Engineer: The target is elongation factor 1-gamma, from Eumetazoa; the sequence shown may be one domain of it.
Target sequence: MAVSGTLYTYPENWRAFKALIAAQYSGARLRVLSAPPLFRFGHTNRSPQFLQKFPLGKVPAFEGDDGFCVFESNAIAYYVSTEELRGSTPEAAAAVLQWVNFADSDVVPPASTWVFPTLGILHYNKQATEVAKEEVRRVLGVLDGHLRTRTFLVGERVSLADISLKFAEGQARREKEKEPPRKGEKEKEPPRKGEKPPKREERRPEPEQDLDDPFVLDEFKHKYSNEDTLGTGGH
Starting binder, 74 residues: PTQEEKIENAVDFIVDFLSQNPEVFKPNGSDSEWREGLRKAAREKGIDAVFQLMRKYAGMSKALVEQGREFVNS

Predicted starting complex, target first:
Amino acid sequence: MAVSGTLYTYPENWRAFKALIAAQYSGARLRVLSAPPLFRFGHTNRSPQFLQKFPLGKVPAFEGDDGFCVFESNAIAYYVSTEELRGSTPEAAAAVLQWVNFADSDVVPPASTWVFPTLGILHYNKQATEVAKEEVRRVLGVLDGHLRTRTFLVGERVSLADISLKFAEGQARREKEKEPPRKGEKEKEPPRKGEKPPKREERRPEPEQDLDDPFVLDEFKHKYSNEDTLGTGGH
Amino acid sequence: PTQEEKIENAVDFIVDFLSQNPEVFKPNGSDSEWREGLRKAAREKGIDAVFQLMRKYAGMSKALVEQGREFVNS
């Protein structure tokens, strides 16, 4: 029936959110482990027991109650999804996969390129940075053109395409907001998010915030329909 | 742990985190380039400043930074 199991991650991992949203739409039940004592990022994911199940030691990673193990956030999201989220026909499934791959391969990498070199941690390459900014503008323009007459990326309902692009575009927006401050400015810590959820019997150490995601989907649709982001490109 | 051991622990933790995104991590530098850049930043700016850069620019949540601080001191 519905999938159930454990999702190993760290707090607020955006890749894990793809699986959690897919599970919410699909009725799958995920126990999220993301904090000590049950999951210690840096230790547990490097343990022999974890590596036997998940050879790359990466999260998110899924272990079903039936013992099935799978890693890669898109594979987990696919596994926990109903047929409707995955695409019910061969053509819809191919279109969903196209946009899932577009999000991970065409949006995220160029959106991230200029931030790391400008942090001074790696060698800065101004030309590569400007090329990456142009590529982000180009691929978001393709997305905007597709959504000009459409509510959803594929068909007439939400799919894994929409979930994946929401987080890829959110990543690109966060990178725009992260322009390095000028020398001498201090970056204030964002306000605390929040607090623990209300009481729920928290036998598991992790939890929280997942249930607002359906409401965010309407904003996702409006954002893609009306977004004029990065069109001018900063220098 | 000594200060240098703390720096290496911080680098290990952060590289593990960054490697979760290979499409971002690998294109921007090799494992050794990342480690050397992070070491240099930690020595020049301090370990906490490097975690704040990860929080601001690399998507590391506040909760994960706190786990990283515990890792550094282990």
């Amino acid at each position: 029936m519905a999938v159930s199991g454990t999702l190993y991650t760290y707090p607020e991992n955006w890749r894990a959110f793809k699986a959690l949203i897919a599970a919410q739409y699909s009725g799958a039940r995920l126990r999220v482990l993301s904090a000590p004592p049950l999951f210690r990022f840096g230790h547990t994911n490097r343990s022999p027991q974890f590596l036997q199940k998940f050879p790359l030691g990466k999260v998110p990673a899924f272990e079903g109650d039936d013992g099935f193990c799978v890693f890669e956030s898109n594979a987990i999201a696919y596994y926990v999804s109903t047929e409707e989220l995955r695409g019910s026909t061969p053509e819809a499934a191919a279109a969903v996969l196209q946009w899932v791959n577009f999000a991970d391969s065409d949006v995220v990498p160029p959106a991230s390129t200029w931030v790391f070199p400008t942090l001074g941690i790696l060698h800065y390459n101004k030309q590569a940075t400007e090329v990456a900014k142009e590529e982000v503008r180009r691929v978001l323009g393709v997305l905007d053109g597709h959504l000009r007459t459409r509510t959803f990326l594929v068909g007439e309902r939400v799919s894994l395409a929409d979930i994946s692009l929401k987080f890829a575009e959110g990543q690109a927006r966060r990178e725009k907001e992260k322009e390095p401050p000028r020398k001498g400015e201090k970056e204030k810590e964002p306000p605390r998010k929040g607090e623990k959820p209300p009481k729920r019997e928290e036998r598991r150490p992790e939890p929280e915030q997942d249930l607002d995601d359906p409401f965010v989907l309407d904003e996702f649709k409006h954002k893609y329909s009306n977004e004029d982001t990065l069109g001018t490109g900063g220098h | 742990p000594t200060q240098e051991e703390k720096i290496e622990n911080a680098v290990d933790f952060i590289v593990d985190f960054l490697s979760q995104n290979p499409e971002v991590f690998k294109p921007n530098g090799s494992d050794s380039e990342w480690r050397e850049g992070l070491r240099k930043a930690a020595r020049e700016k301090g370990i906490d400043a490097v975690f704040q850069l990860m929080r601001k620019y690399a998507g590391m949540s506040k909760a994960l930074v706190e786990q990283g601080r515990e890792f550094v001191n282990s």
Analyst: Structures and outcomes alike are computed, not measured, so the effects we discuss are likely but unverified.

Engineer: The first round puts two mutations on the starting binder: E23W, in the loop after helix 1, and W34F, in helix 2. What happens?
Analyst: The predicted ranking is about level, so the running best stays the starting design. E23 pairs its charge with the target's R15 and lies against P109, but it also sits near D104, another negative charge. W23 gives up those contacts for the target's V108 and S112. F34 keeps I121 but loses F116 and L122, and the binder shifts in its pose. Perhaps the new contacts offset the lost ones; the contacts alone don't settle it.

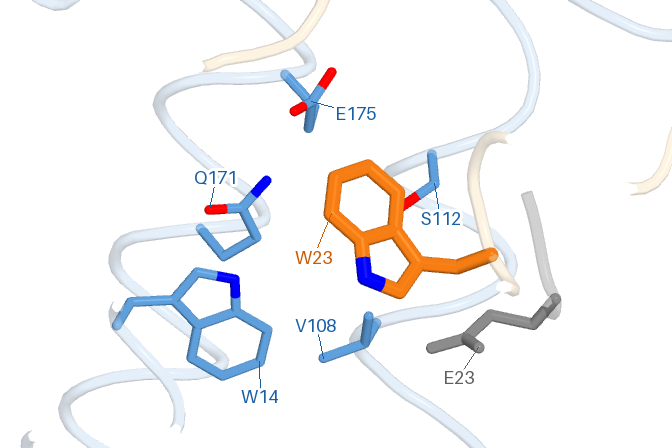
Close-up of E23W, with the old binder laid onto the new pose: old side chain gray, new one orange, and target residues, including V108 and S112, blue. These views use one predicted model apiece and draw its polar contacts as dashes; some don't hold up in repeat predictions, and the text doesn't count them.

Engineer: Next come A58W at the end of helix 3, S61F in the loop after it, and E70D in helix 4. How does this round compare?
Analyst: It ranks far worse, and the running best is unchanged. A58 rests on the target's F116, while S61 hydrogen-bonds to the backbone of P11 and touches E12. E70 only grazes R40. With all three mutations the model finds no binding pose it trusts, so the new contacts can't be read. Two small residues become large aromatic ones here, and crowding is a plausible reason, though the round can't separate the three.

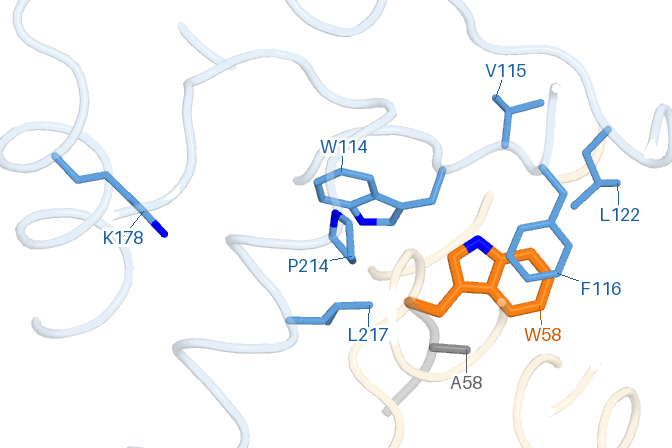
Close-up of A58W, with target residues including V115, F116 and L122.

Engineer: Now helix 4 alone: K62R and L64I. Does this round move the ranking?
Analyst: Yes, downward: the modelled interface deteriorates, and the running best stays. Residue 62 has no steady target contact as lysine or arginine. L64 lies against the target's Y10, P11 and F41; I64 keeps Y10 and F41 but loses P11. S61 also loses its hydrogen bond to the P11 backbone. There are gains, including a salt bridge from E70 to the target's R40, yet they don't compensate. Isoleucine is the same size as leucine but branches differently, so the fit around P11 may be sensitive to shape.

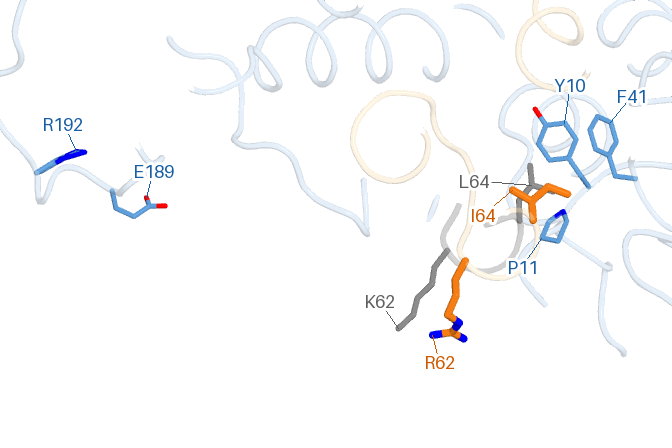
Close-up of L64I and K62R, with target residues including Y10, P11 and F41.

Engineer: Back to the loop after helix 1, with N21D and E23Y on the starting design. What do they do together?
Analyst: They bring a predicted gain, and the design carrying both becomes the running best. N21 has a hydrogen bond to the target's R15; D21 makes a salt bridge with it instead. Y23 gives up E23's own salt bridge to R15, but it rests on D104 and P109 without placing a negative charge beside D104. A likely reason is better charge matching: the acid now faces R15, and the like charges near D104 are gone. The two mutations arrive together, so neither earns the credit alone.

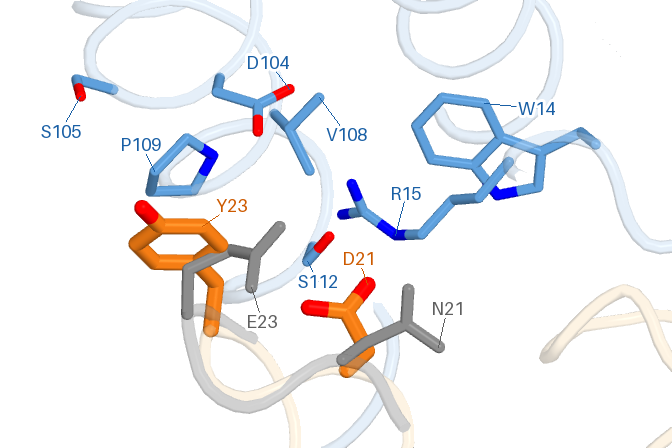
Close-up of E23Y and N21D, with target residues including R15, D104 and P109.

Engineer: On that new running best, the round is R55Y in helix 3 and E66A in helix 4. Is there any effect?
Analyst: Essentially none: the variant is predicted to bind about as well, and the running best stays. R55 only grazes the target's K178, and Y55 has no steady contact. Residue 66 touches nothing firmly before or after. K56 loses a backbone hydrogen bond to K178, and L64 loses P11, while S19 gains a backbone hydrogen bond to K58. The flat result fits two positions at the margin of the interface.

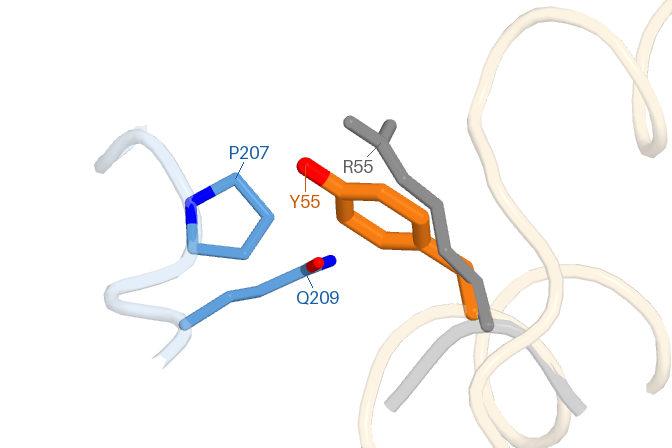
Close-up of R55Y, with the target's P207 and Q209.

Engineer: D21E tests the new acid, joined by E33M in helix 2 and Y57M in helix 3. Where does that land?
Analyst: Level with the running best, which stays in place. E21 keeps the salt bridge to the target's R15, so a longer acid appears acceptable. M33 grazes L122 just as E33 does. Y57 rests on V115, L119 and K178 and has a backbone hydrogen bond to K178; M57 makes only light contact with V115, F116 and K178. That loss seems to cost little in this combination, and the contacts don't say why.

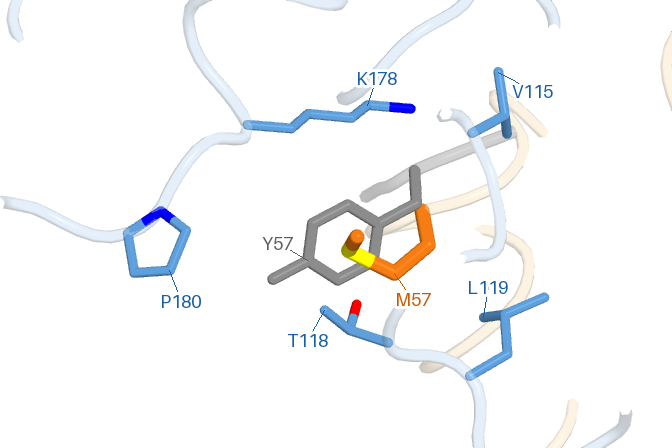
Close-up of Y57M, with target residues including V115, L119 and K178.

Engineer: F13D in helix 1 and G37S in helix 2 are next. How does the pair fare?
Analyst: It is much less likely to bind, by the model, and it isn't carried forward. F13 lies against the target's F41, an aromatic side chain beside another. G37 only brushes I121. With both mutations, no trusted pose remains to compare. Aspartate is small, charged and not aromatic, so it is a poor substitute beside F41; that is the likelier source of the trouble, though G37S isn't tested apart.

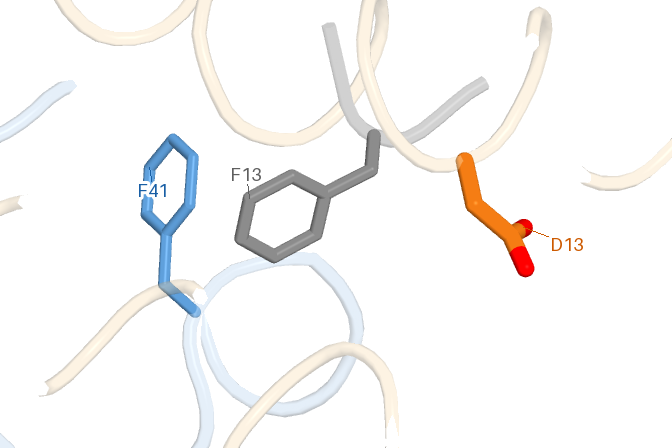
Close-up of F13D, with the variant laid onto the earlier design's pose and the target's F41 drawn.

Engineer: The other helix 1 phenylalanine changes in F17A, alongside K56M in helix 3. What is the verdict?
Analyst: A large predicted loss, so the running best holds. F17 rests on the target's Y10 and F41, whereas A17 reaches only F41. K56 trades its backbone hydrogen bond to K178 for light contact, and L64 loses P11. Those last two losses also appear with R55Y and E66A, where the ranking holds steady. The missing bulk at 17 is therefore the more likely cause, though the pair isn't separated.

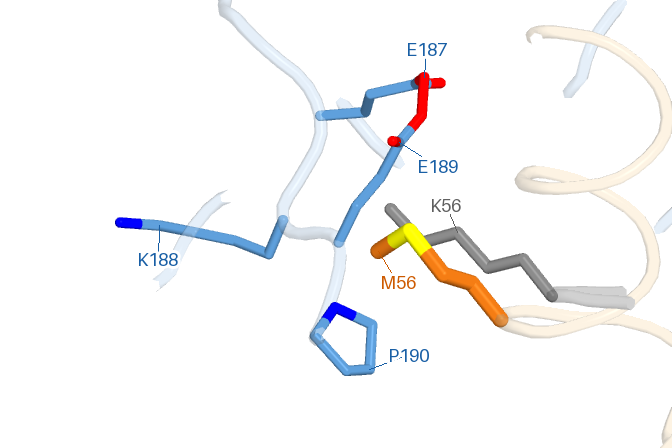
Close-up of K56M, with target residues E187, K188, E189 and P190.

Engineer: Y23E puts the starting acid back at 23 while D21 stays, and K26Y changes the same loop. Does the ranking move?
Analyst: Hardly; it is about even, and the running best keeps Y23. Y23 rests on the target's D104 and P109, while E23 touches both only lightly. Residue 26 has no steady contact either way. Since glutamate at 23 costs little here, the tyrosine may not be essential to the earlier gain, although K26Y could be masking a small effect.

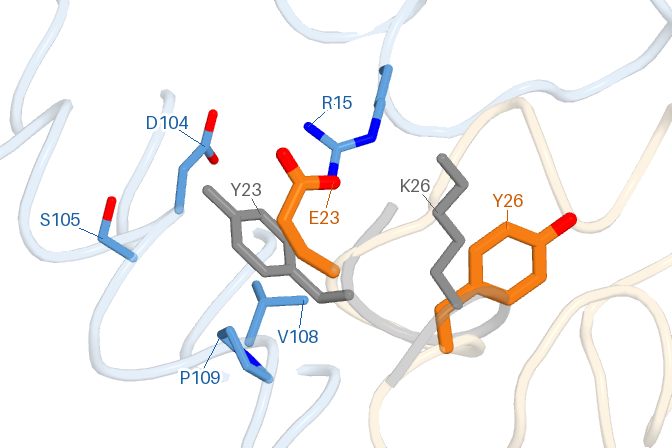
Close-up of Y23E and K26Y, with target residues including R15, D104 and P109.

Engineer: Q20I in helix 1 swaps a polar residue for a greasy one, and L38K in helix 2 does the reverse. What follows?
Analyst: The variant ranks far worse and is dropped. Q20 lies against the target's F41 and K58 and hydrogen-bonds to the backbone of V59; I20 only grazes R15 and K58. L38 rests on I121, while K38 hydrogen-bonds to the backbone of L119 instead. The pose shifts, and W34 loses F116 and L122 while gaining G120. Isoleucine's side chain can't hydrogen-bond and lysine carries a charge into a greasy patch, so both changes plausibly hurt.

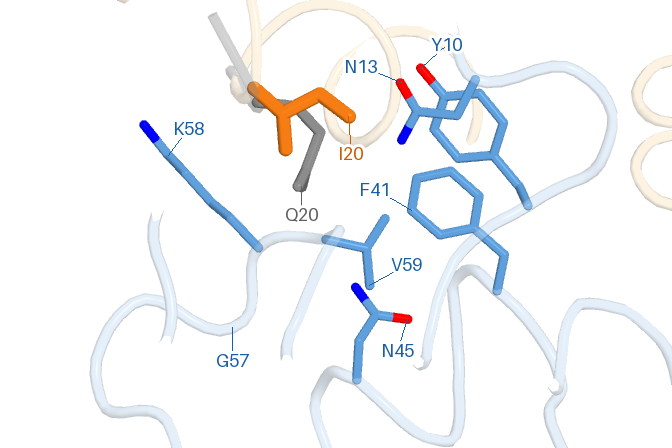
Close-up of Q20I, with target residues including F41, K58 and V59.

Engineer: Position 20 returns as Q20V, with D16M in the same helix and S61N in the loop before helix 4. How does it rank?
Analyst: Far below the running best, which stands. D16 touches the target's F41, hydrogen-bonds to N45 and forms a salt bridge with R46. M16 keeps only nonpolar contact, with F41, G42 and R46. V20 loses the hydrogen bond to the V59 backbone and makes just light contacts. N61 keeps S61's bond to the P11 backbone but not the contact with E12. The loss of polar partners at 16 and 20 may explain the drop; their shares can't be told apart.

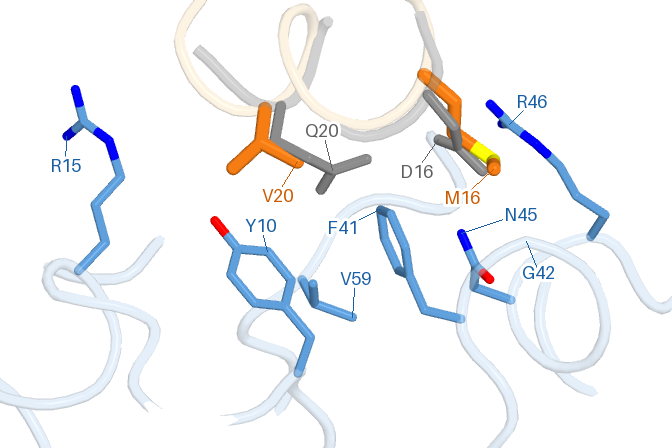
Close-up of Q20V and D16M, with target residues including F41, N45, R46 and V59.

Engineer: A third version of position 20, Q20L, comes with F13V and Y23I. Is this one different?
Analyst: No, it is a large predicted loss, and nothing carries forward. V13 only skims the target's F41 and G42. L20 does find Y10, K58 and V59, plus a backbone hydrogen bond to R15, but its side chain no longer bonds to the V59 backbone. I23 touches D104, S105 and P110 lightly. The pose shifts, F17 leaves F41, and V24 leaves F116. Smaller, non-aromatic V13 probably weakens the grip on F41, but three mutations share the blame.

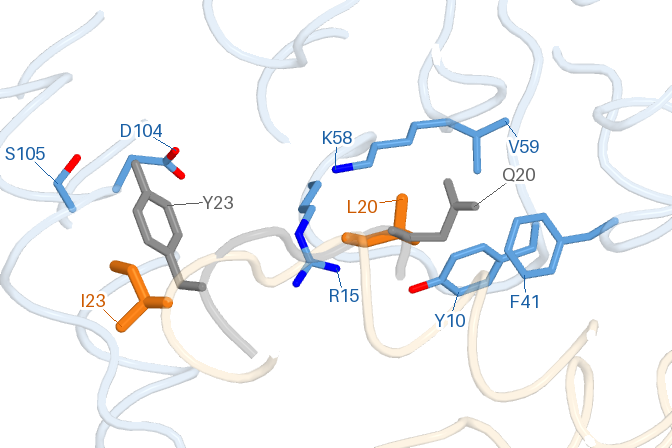
Close-up of Q20L and Y23I, with target residues including Y10, K58, V59 and D104.

Engineer: G37L in helix 2 meets L64Y in helix 4. What does the model make of them?
Analyst: It ranks them far worse, and the running best stays. G37 only brushes the target's I121, while L64 rests on Y10, P11 and F41. The variant yields no pose worth trusting, so there are no new contacts to weigh. Both side chains grow, so poor fit is a reasonable guess, without saying which one matters more.

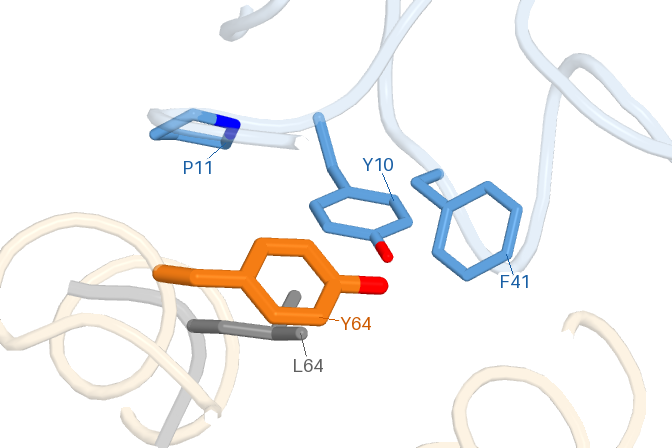
Close-up of L64Y, with the target's Y10, P11 and F41.

Engineer: L64Y appears again, now with A63I beside it and R55E in helix 3. Does the new company help?
Analyst: It doesn't: this variant too is predicted to bind much more weakly, and it is set aside. A63 lies against the target's P11, next to L64's own contacts, and R55 only grazes K178. Again the model settles on no reliable pose. L64Y is common to both failed combinations, which raises suspicion of the larger side chain, but A63I adds bulk here as well.

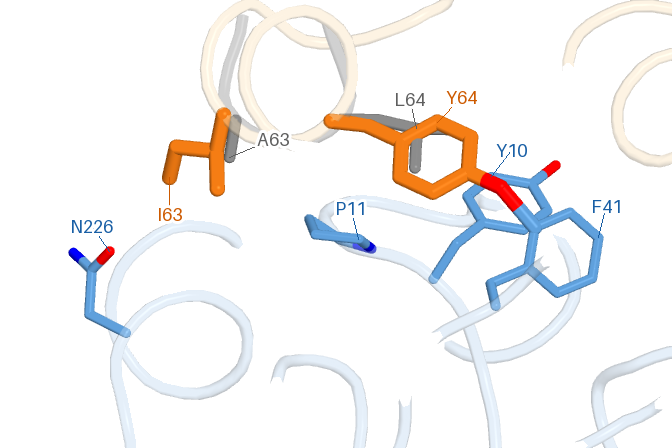
Close-up of L64Y and A63I, with target residues including Y10, P11 and F41.

Engineer: L64P tries another shape at that position, with K56H in helix 3. What is the result?
Analyst: A steep drop in the ranking, leaving the running best alone. P64 still touches the target's Y10 and P11 but loses F41. H56 keeps the backbone hydrogen bond to K178, so that contact isn't the problem. S61 now bonds to E12 rather than the P11 backbone, and Q67 leaves P36. Proline tends to disrupt helices, which may disturb this side of the interface.

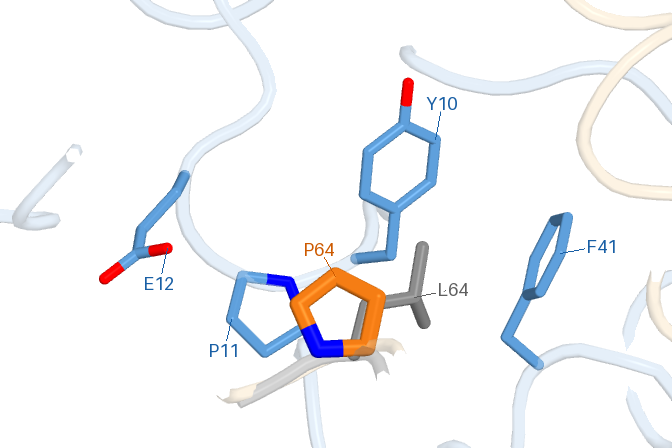
Close-up of L64P, with the target's Y10, P11, E12 and F41.

Engineer: D21F removes the acid from the loop, and Q67E adds one in helix 4. How does that round turn out?
Analyst: The modelled interface deteriorates badly, and neither mutation is kept. D21's salt bridge to the target's R15 disappears, and F21 rests on W14 instead. E67 keeps P11 and P36 but loses Q67's hydrogen bond to the backbone of S34. Phenylalanine has no charge to offer R15, a likely part of the loss, with the change at 67 possibly adding to it.

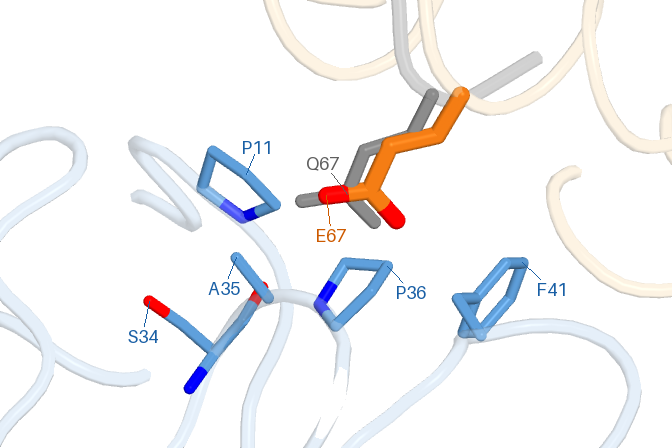
Close-up of Q67E, with target residues including P11, S34 and P36.

Engineer: P27Y in the loop before helix 2, D31E in helix 2 and R55Y in helix 3 go onto the running best. What changes?
Analyst: The variant ranks better and becomes the running best, with all three mutations carried forward. P27 has no steady contact, but Y27 rests on the target's T113. Residue 31 touches nothing firmly before or after, and R55's light contact with K178 disappears. Nearby, D21 adds a hydrogen bond to S112 and Y23 one to the backbone of D104. The larger Y27 may help by reaching T113, but the gain belongs to the trio.

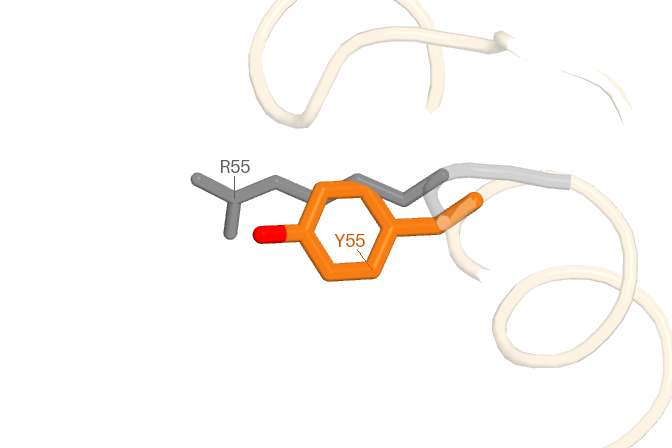
Close-up of R55Y, where no target residue is close enough to be drawn.

Engineer: Which design is best overall, and how does it compare with the start?
Analyst: This last variant is the overall best, ranking far better than the starting design by the model. It carries N21D, E23Y, P27Y, D31E and R55Y.
Final binder: PTQEEKIENAVDFIVDFLSQDPYVFKYNGSESEWREGLRKAAREKGIDAVFQLMYKYAGMSKALVEQGREFVNS

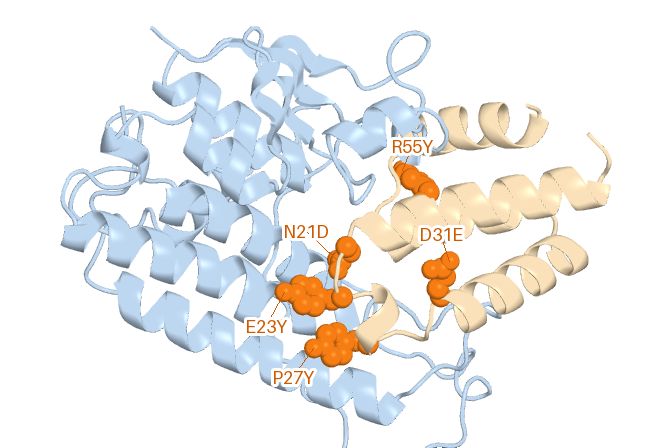
The whole final complex, target pale blue and binder pale orange, with the side chains that differ from the start as orange spheres.

Engineer: What does this target want from a binder?
Analyst: The predictions favor an aromatic face on helix 1, with F13 and F17 against the target's F41 and F17 also reaching Y10. Aspartate or valine at 13 and alanine at 17 all appear in variants that rank far worse, though never alone. Between them, Q20 should stay polar: isoleucine, valine and leucine each lose its side-chain bond to the V59 backbone, again in company. D16 suits N45 and R46, on the evidence of one mixed round.

In the next loop, an acid at 21 suits R15. Aspartate and glutamate both hold the salt bridge, while phenylalanine coincides with a large loss. Position 23 is more forgiving, since glutamate in place of tyrosine leaves the ranking about level. Tyrosine at 27 is promising, but its own share of the gain is unknown.

Helix 2 offers W34 and L38 to the greasy patch around F116 and I121. Phenylalanine at 34 is tolerated in one combination; lysine at 38 is a risk. At 64, leucine is the safest choice, since isoleucine, tyrosine and proline all come with losses. Keep A58, S61 and A63 small, as bulk there appears only in failed combinations, and keep Q67 for its bond to the S34 backbone. Positions 55 and 57 look freer: tyrosine at 55 and methionine at 57 each sit in variants that hold level. Above all, avoid stripping aromatics from F41, polar groups from V59 or the acid from R15.